The target is the ribonuclease P protein component from Vagococcus lutrae.

Target sequence: MKKKFRIKQEKEFREIMQLKNSFANRHLIIYIRHHNQYHHPRVGLSVGKKLGNAVKRNQVKRYLRQAMQGVFAELPPDIDIILIARPQAANLSYYEMEKNLHHVLRLADIWKDKQ

Starting minibinder sequence: MKYSEEEIKKVVEEIISLYPPSNLKEAFEMFIDFFTEGEDLSEEEKIERGVRGVALYYFVQHREKFKDFSKEEKKKALKLLTERLGEIAKELLQ

Co-folded model of the target and the binder:
Amino acid sequence: MKKKFRIKQEKEFREIMQLKNSFANRHLIIYIRHHNQYHHPRVGLSVGKKLGNAVKRNQVKRYLRQAMQGVFAELPPDIDIILIARPQAANLSYYEMEKNLHHVLRLADIWKDKQ
Amino acid sequence: MKYSEEEIKKVVEEIISLYPPSNLKEAFEMFIDFFTEGEDLSEEEKIERGVRGVALYYFVQHREKFKDFSKEEKKKALKLLTERLGEIAKELLQ
């Protein structure tokens, strides 16, 4: 059920964030939890109301989802990632967003730049 | 092609056999949610998108099993993996 699935994700967001295993740059924050249960990464996205109106927040979320889709196949199978856009990310282009995503994933040592 | 369709299918089934049904269901649900959020898609289109995501992930994570495959054989393998996972998703999500 979509409502049931959404409520479950909120509880897990809080649990993951409480571990405080986080990495950040100017525009993005990630929280990481390691596991051995799912054999694939699990990814959650968050864009807070302070970033902008609903149209802007949806655009940012769409950019992050697309950028994450470009890297997901190479991600380790044993992680949960919560990706948060900070308010300063509101006006990034897609390519700036992708660059910032790669950067914060490198800070967490879970991404290597392409050759 | 160096490998027959049956040989390619055996590798695909070997990969799938590494994942219990509960893990497959969870992967489908996560990939559907993440890769279709906010899109105006039918339920069938959402499942199709999520299944493609899971298939690509498993294909890349098990790339060593395909190291001797030609480009055409890799395309066939990914297609078969996607088709087989789609059948499983229909069983597990319905």

Every structure and every change in binding described here comes from computation, not from experiment.

What does F35L do in the binder's second helix?

Prediction: The mutant ranks lower than its parent, the best design so far. F35 rests against the target's Q69 and F72, whereas leucine reaches only Q69. Losing the contact between aromatic rings probably accounts for the drop.

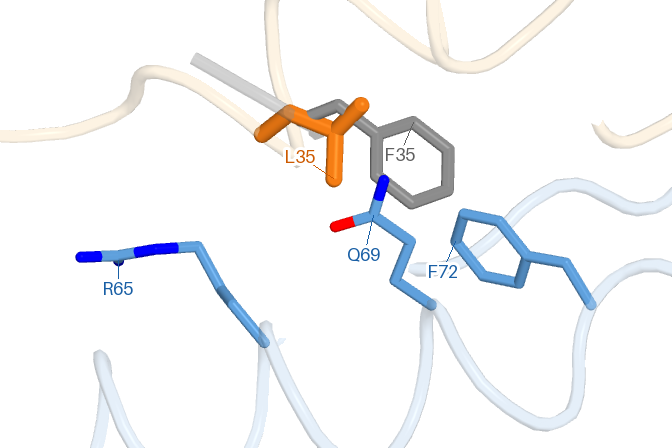
F35L near the target's R65, Q69 and F72, with the old side chain gray, the new one orange and target residues blue. The close-ups each come from a single predicted structure, whose polar contacts are dashed; the text counts only contacts that most of the models share.

How does R63H, in the binder's third helix, fare?

Prediction: Computed binding goes down sharply. R63 forms a salt bridge with the target's E74, which the shorter, mostly neutral histidine is unlikely to maintain. The mutant cannot be placed reliably, so its contacts are unknown.

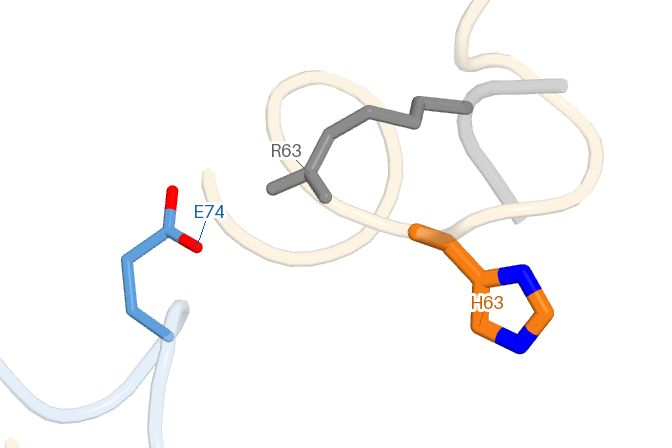
R63H, laid onto the parent's pose, with the target's E74.

What happens with F34Y in the second helix?

Prediction: It underperforms in silico. F34 sits against the target's V43, L45, R65 and M68, a largely nonpolar patch. The added hydroxyl may be hard to accommodate there, although the mutant's pose is too uncertain to tell.

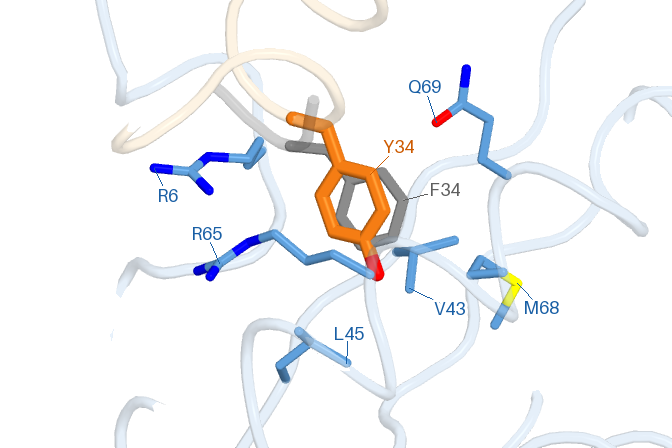
F34Y with the target's R6, V43, L45, R65, M68 and Q69.

What is the effect of E26F, earlier in the same helix?

Prediction: Predicted binding is reduced. E26 touches the target's Y38, hydrogen-bonds to H40 and forms a salt bridge with R42. Phenylalanine lies against all of these and the target's F5, but cannot make the polar bonds. The binder's N23 and F31 also lose touch with the target's H39 and H40, respectively.

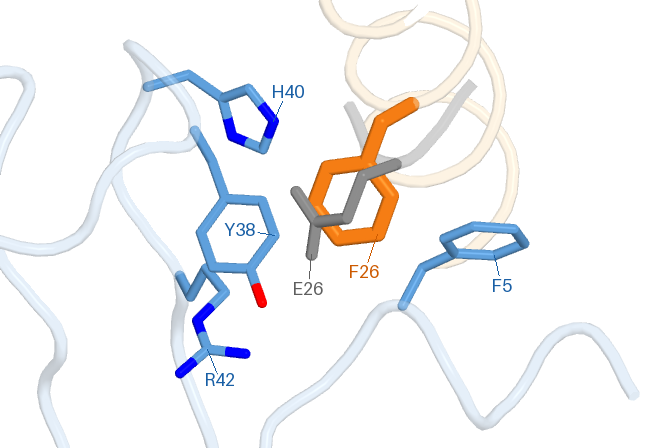
E26F with the target's F5, Y38, H40 and R42.

How does F35D compare with the parent?

Prediction: It is inferior by the score. Aspartate hydrogen-bonds to the target's Q69 through both backbone and side chain, and the binder's F34 now touches Q69 too. These gains apparently do not make up for the lost contact with the target's F72.

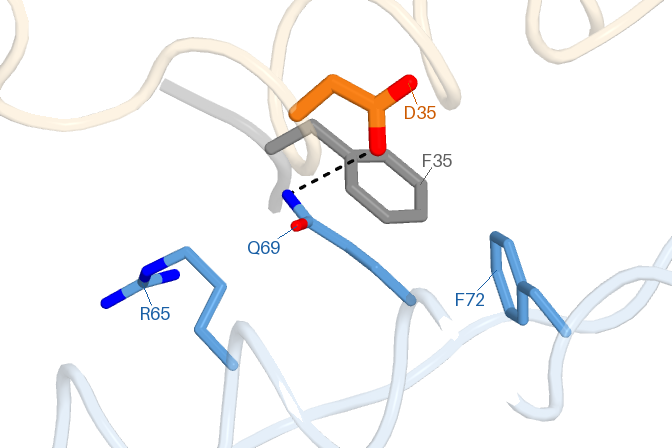
F35D with the target's R65, Q69 and F72.

What follows from E26I?

Prediction: This mutant ranks lower. Isoleucine touches only the target's H40, giving up the glutamate's hydrogen bond, salt bridge and contact with Y38. The binder's N23, F31 and F34 also slip away from the target's H39, H40 and L45, respectively. A bulky nonpolar residue seems ill suited to this polar spot.

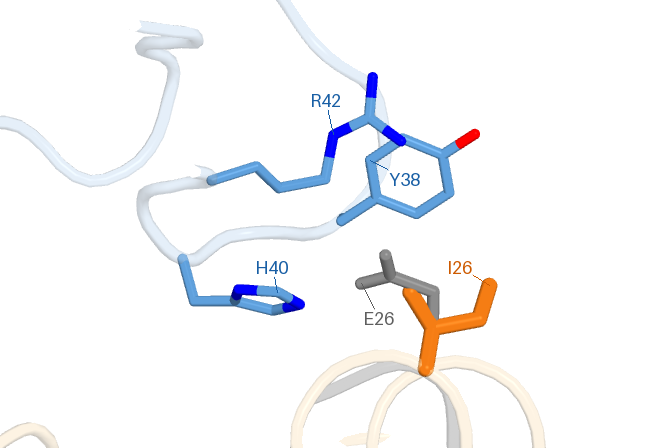
E26I with the target's Y38, H40 and R42.

What does Y19F do in the loop before the second helix?

Prediction: Predicted binding is essentially unchanged, and the parent is kept. Either ring leans on the target's H39, suggesting that the hydroxyl adds little. The binder's F31 and F34 lose contact with the target's H40 and L45, respectively, at no evident cost.

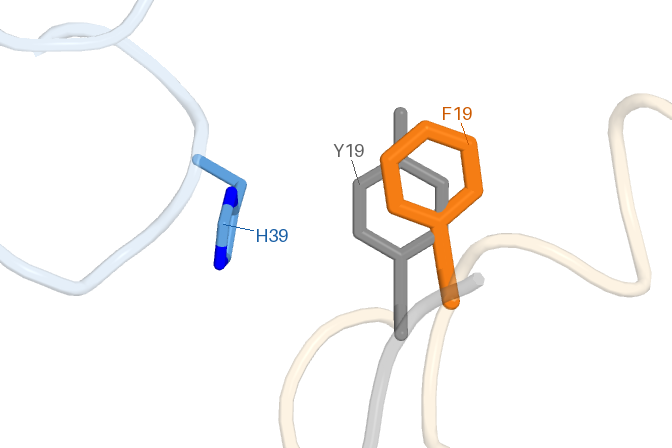
Y19F with the target's H39.

How does R63Q perform?

Prediction: It underperforms the parent in silico. Glutamine is polar but lacks the charge to form a salt bridge with the target's E74. That is a plausible cause, though no dependable pose is available to check it.

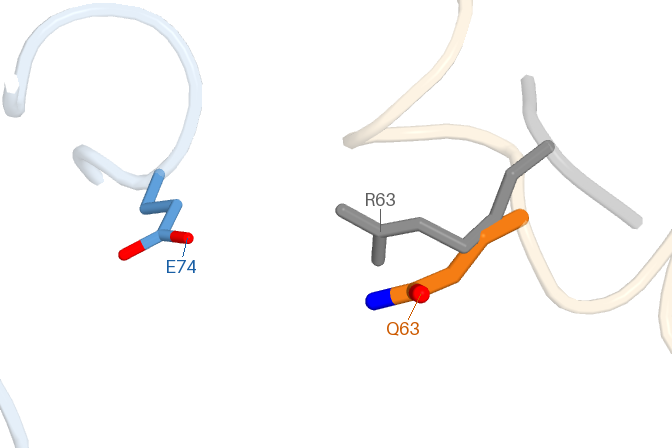
R63Q with the target's E74.

And R63W?

Prediction: The mutant ranks far lower, and its placement is again uncertain. Tryptophan offers bulk but no positive charge. Taken together, the mutations here suggest that pairing with the target's E74 matters.

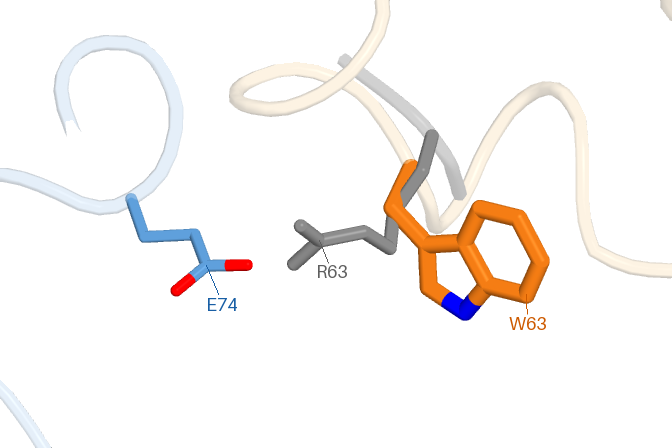
R63W with the target's E74.

What happens with N23P, at the start of the second helix?

Prediction: The two designs rank about level, so the parent stays. Proline keeps the contact with the target's H39 but loses the hydrogen bond to the Q37 backbone, while the binder's F34 gains the target's Q69. That bond looks dispensable, and proline is often tolerated in a helix's first turn.

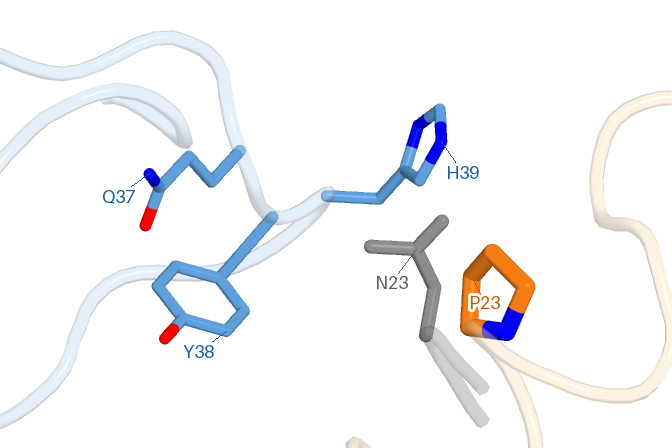
N23P with the target's Q37, Y38 and H39.

What is the effect of F34Q?

Prediction: Computed binding falls steeply. A polar amide replaces the ring that covered the target's V43, L45, R65 and M68. The model gives no trustworthy pose, but a loss of hydrophobic burial is a likely reason.

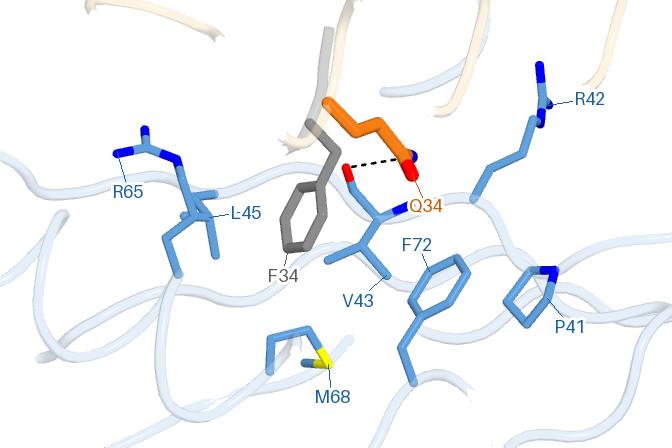
F34Q with the target's P41, R42, V43, L45, R65, M68 and F72.

How does F34L fare?

Prediction: It is inferior by the score. Leucine is nonpolar but smaller than phenylalanine and not flat, so it may fill the same patch less well. With its pose unresolved, this remains an inference.

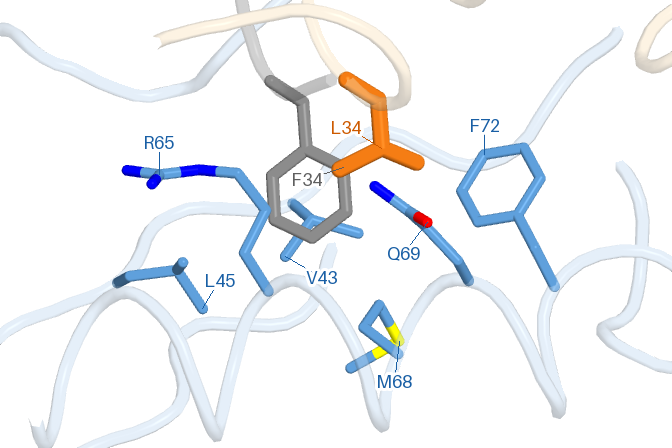
F34L with the target's V43, L45, R65, M68, Q69 and F72.

What does E26S do?

Prediction: Predicted binding is greatly improved, and the mutant becomes the parent. Serine gives up the target's Y38 and the salt bridge with R42, but hydrogen-bonds to H40 through both side chain and backbone. The binder's A27 adds a backbone hydrogen bond to that histidine, while N23 and F31 lose their contacts with the target's H39 and H40, respectively. A small polar residue may let the helix settle against H40 in a way that glutamate, phenylalanine and isoleucine do not.

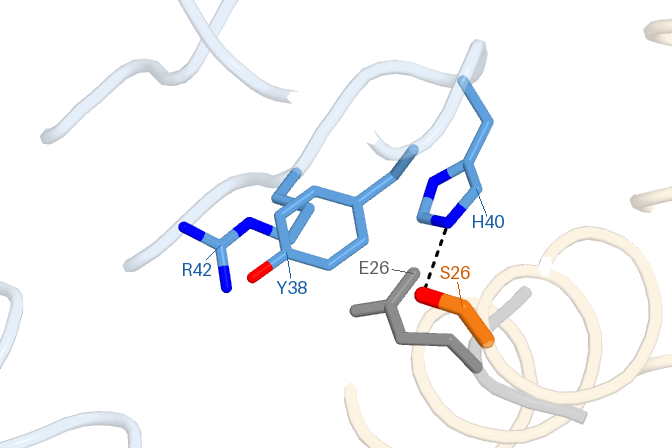
E26S with the target's Y38, H40 and R42.

How does F35Y compare with the parent carrying E26S?

Prediction: Computed binding goes down. Tyrosine keeps the target's Q69 but loses F72, as leucine and aspartate did, which points to that contact as the important one. The binder's F34 gains the target's Q69, while N23 loses its bond to the target's Q37 and L56 parts from the target's A73.

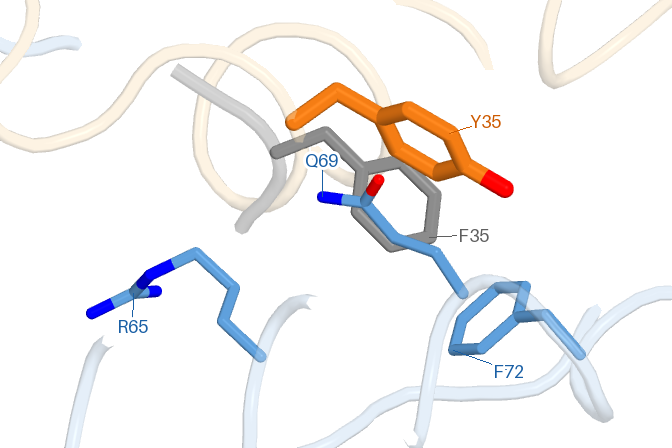
F35Y with the target's R65, Q69 and F72.

What does F34Y do on this parent?

Prediction: It underperforms by a wide margin in silico. Tyrosine retains the target's V43, L45, R65 and M68 and even adds F72, so the contacts alone do not explain the drop. Burying a hydroxyl without a hydrogen-bond partner could be the cost.

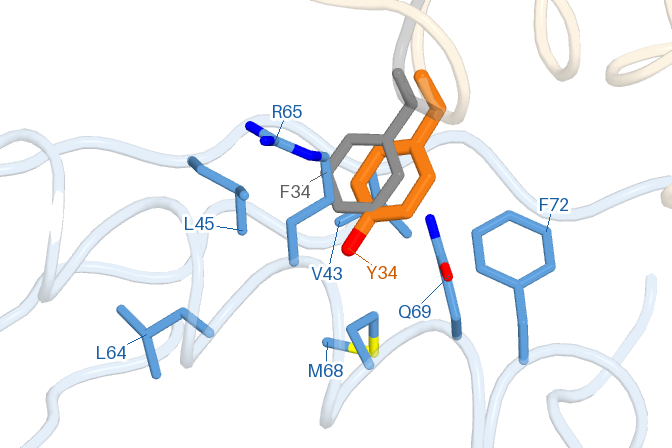
F34Y with the target's V43, L45, L64, R65, M68, Q69 and F72.

What is the effect of G53A in the third helix?

Prediction: The mutant outperforms the parent in silico and replaces it. Glycine had no stable contact with the target, whereas alanine's methyl group meets the target's F72. The binder's L56 also shifts from the target's A73 to F72, although N23 loses its bond to the target's Q37 and F34 loses the target's L45. Fuller nonpolar packing around F72 probably helps, as may alanine's greater preference for helices.

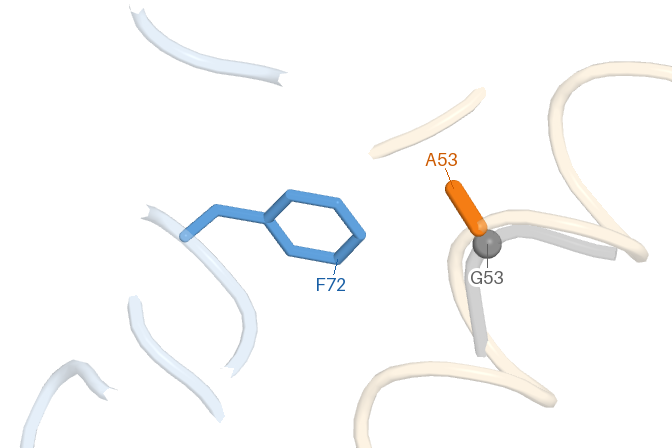
G53A with the target's F72.

How does M30Y, in the second helix, fare on the parent carrying E26S/G53A?

Prediction: It ranks lower and is not carried forward. M30 lies along the target's H40, R42 and V43. Tyrosine keeps H40 and R42, reaches F5 and F72, and hydrogen-bonds to the V43 backbone. The binder's F31 also regains the target's H40, and F34 touches and hydrogen-bonds to the target's Q69. However, the binder's Y19 leaves the target's H39, while S26 loses its packing against the target's H40 and A27 its backbone bond there. The larger ring may disturb the fit that came with E26S.

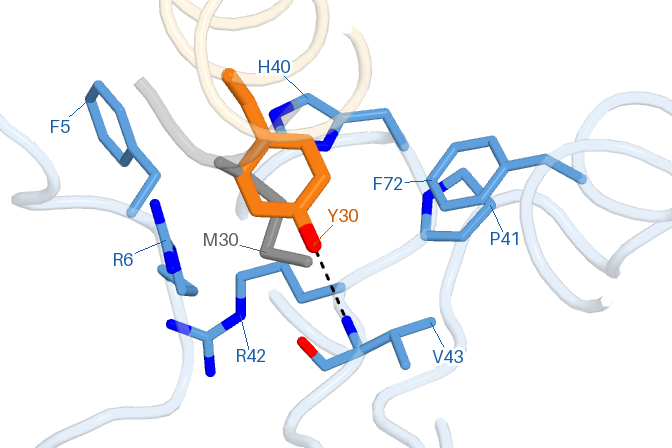
M30Y with the target's F5, R6, H40, P41, R42, V43 and F72.

The best design overall is E26S/G53A, which ranks far higher than the start and has a confidently predicted interface.

Final sequence: MKYSEEEIKKVVEEIISLYPPSNLKSAFEMFIDFFTEGEDLSEEEKIERGVRAVALYYFVQHREKFKDFSKEEKKKALKLLTERLGEIAKELLQ

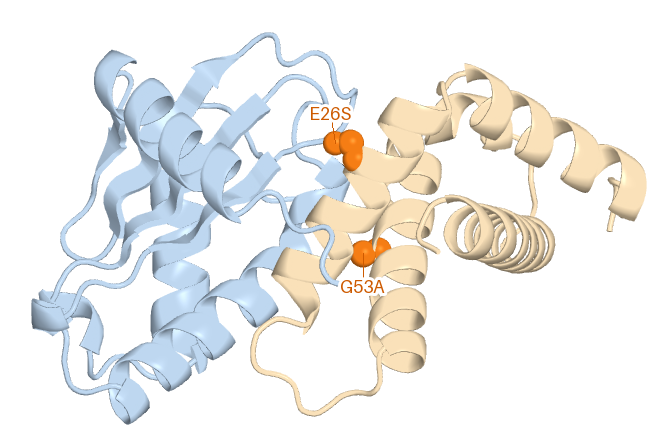
The final complex, with the target pale blue, the binder pale orange and the side chains that differ from the start as orange spheres.

For this target, the predictions favor phenylalanine at binder positions 34 and 35, the former against the target's V43, R65 and M68, the latter against M68, Q69 and F72. Alanine at binder position 53 adds to the packing around the target's F72. The target's H40 is best served by a small hydrogen-bonding serine at position 26, with methionine nearby at 30, and its E74 by arginine at 63. The binder's Y57, V60 and Q61 also meet the target around A73, with Y57 and Q61 hydrogen-bonding to its backbone, but they were never varied. Positions 19 and 23 tolerate the mutations tried.

The predictions disfavor smaller, polar or hydroxyl-bearing replacements at 34 and 35, bulky nonpolar residues at 26, tyrosine at 30 and loss of the positive charge at 63. Extra contacts alone do not ensure better predicted binding.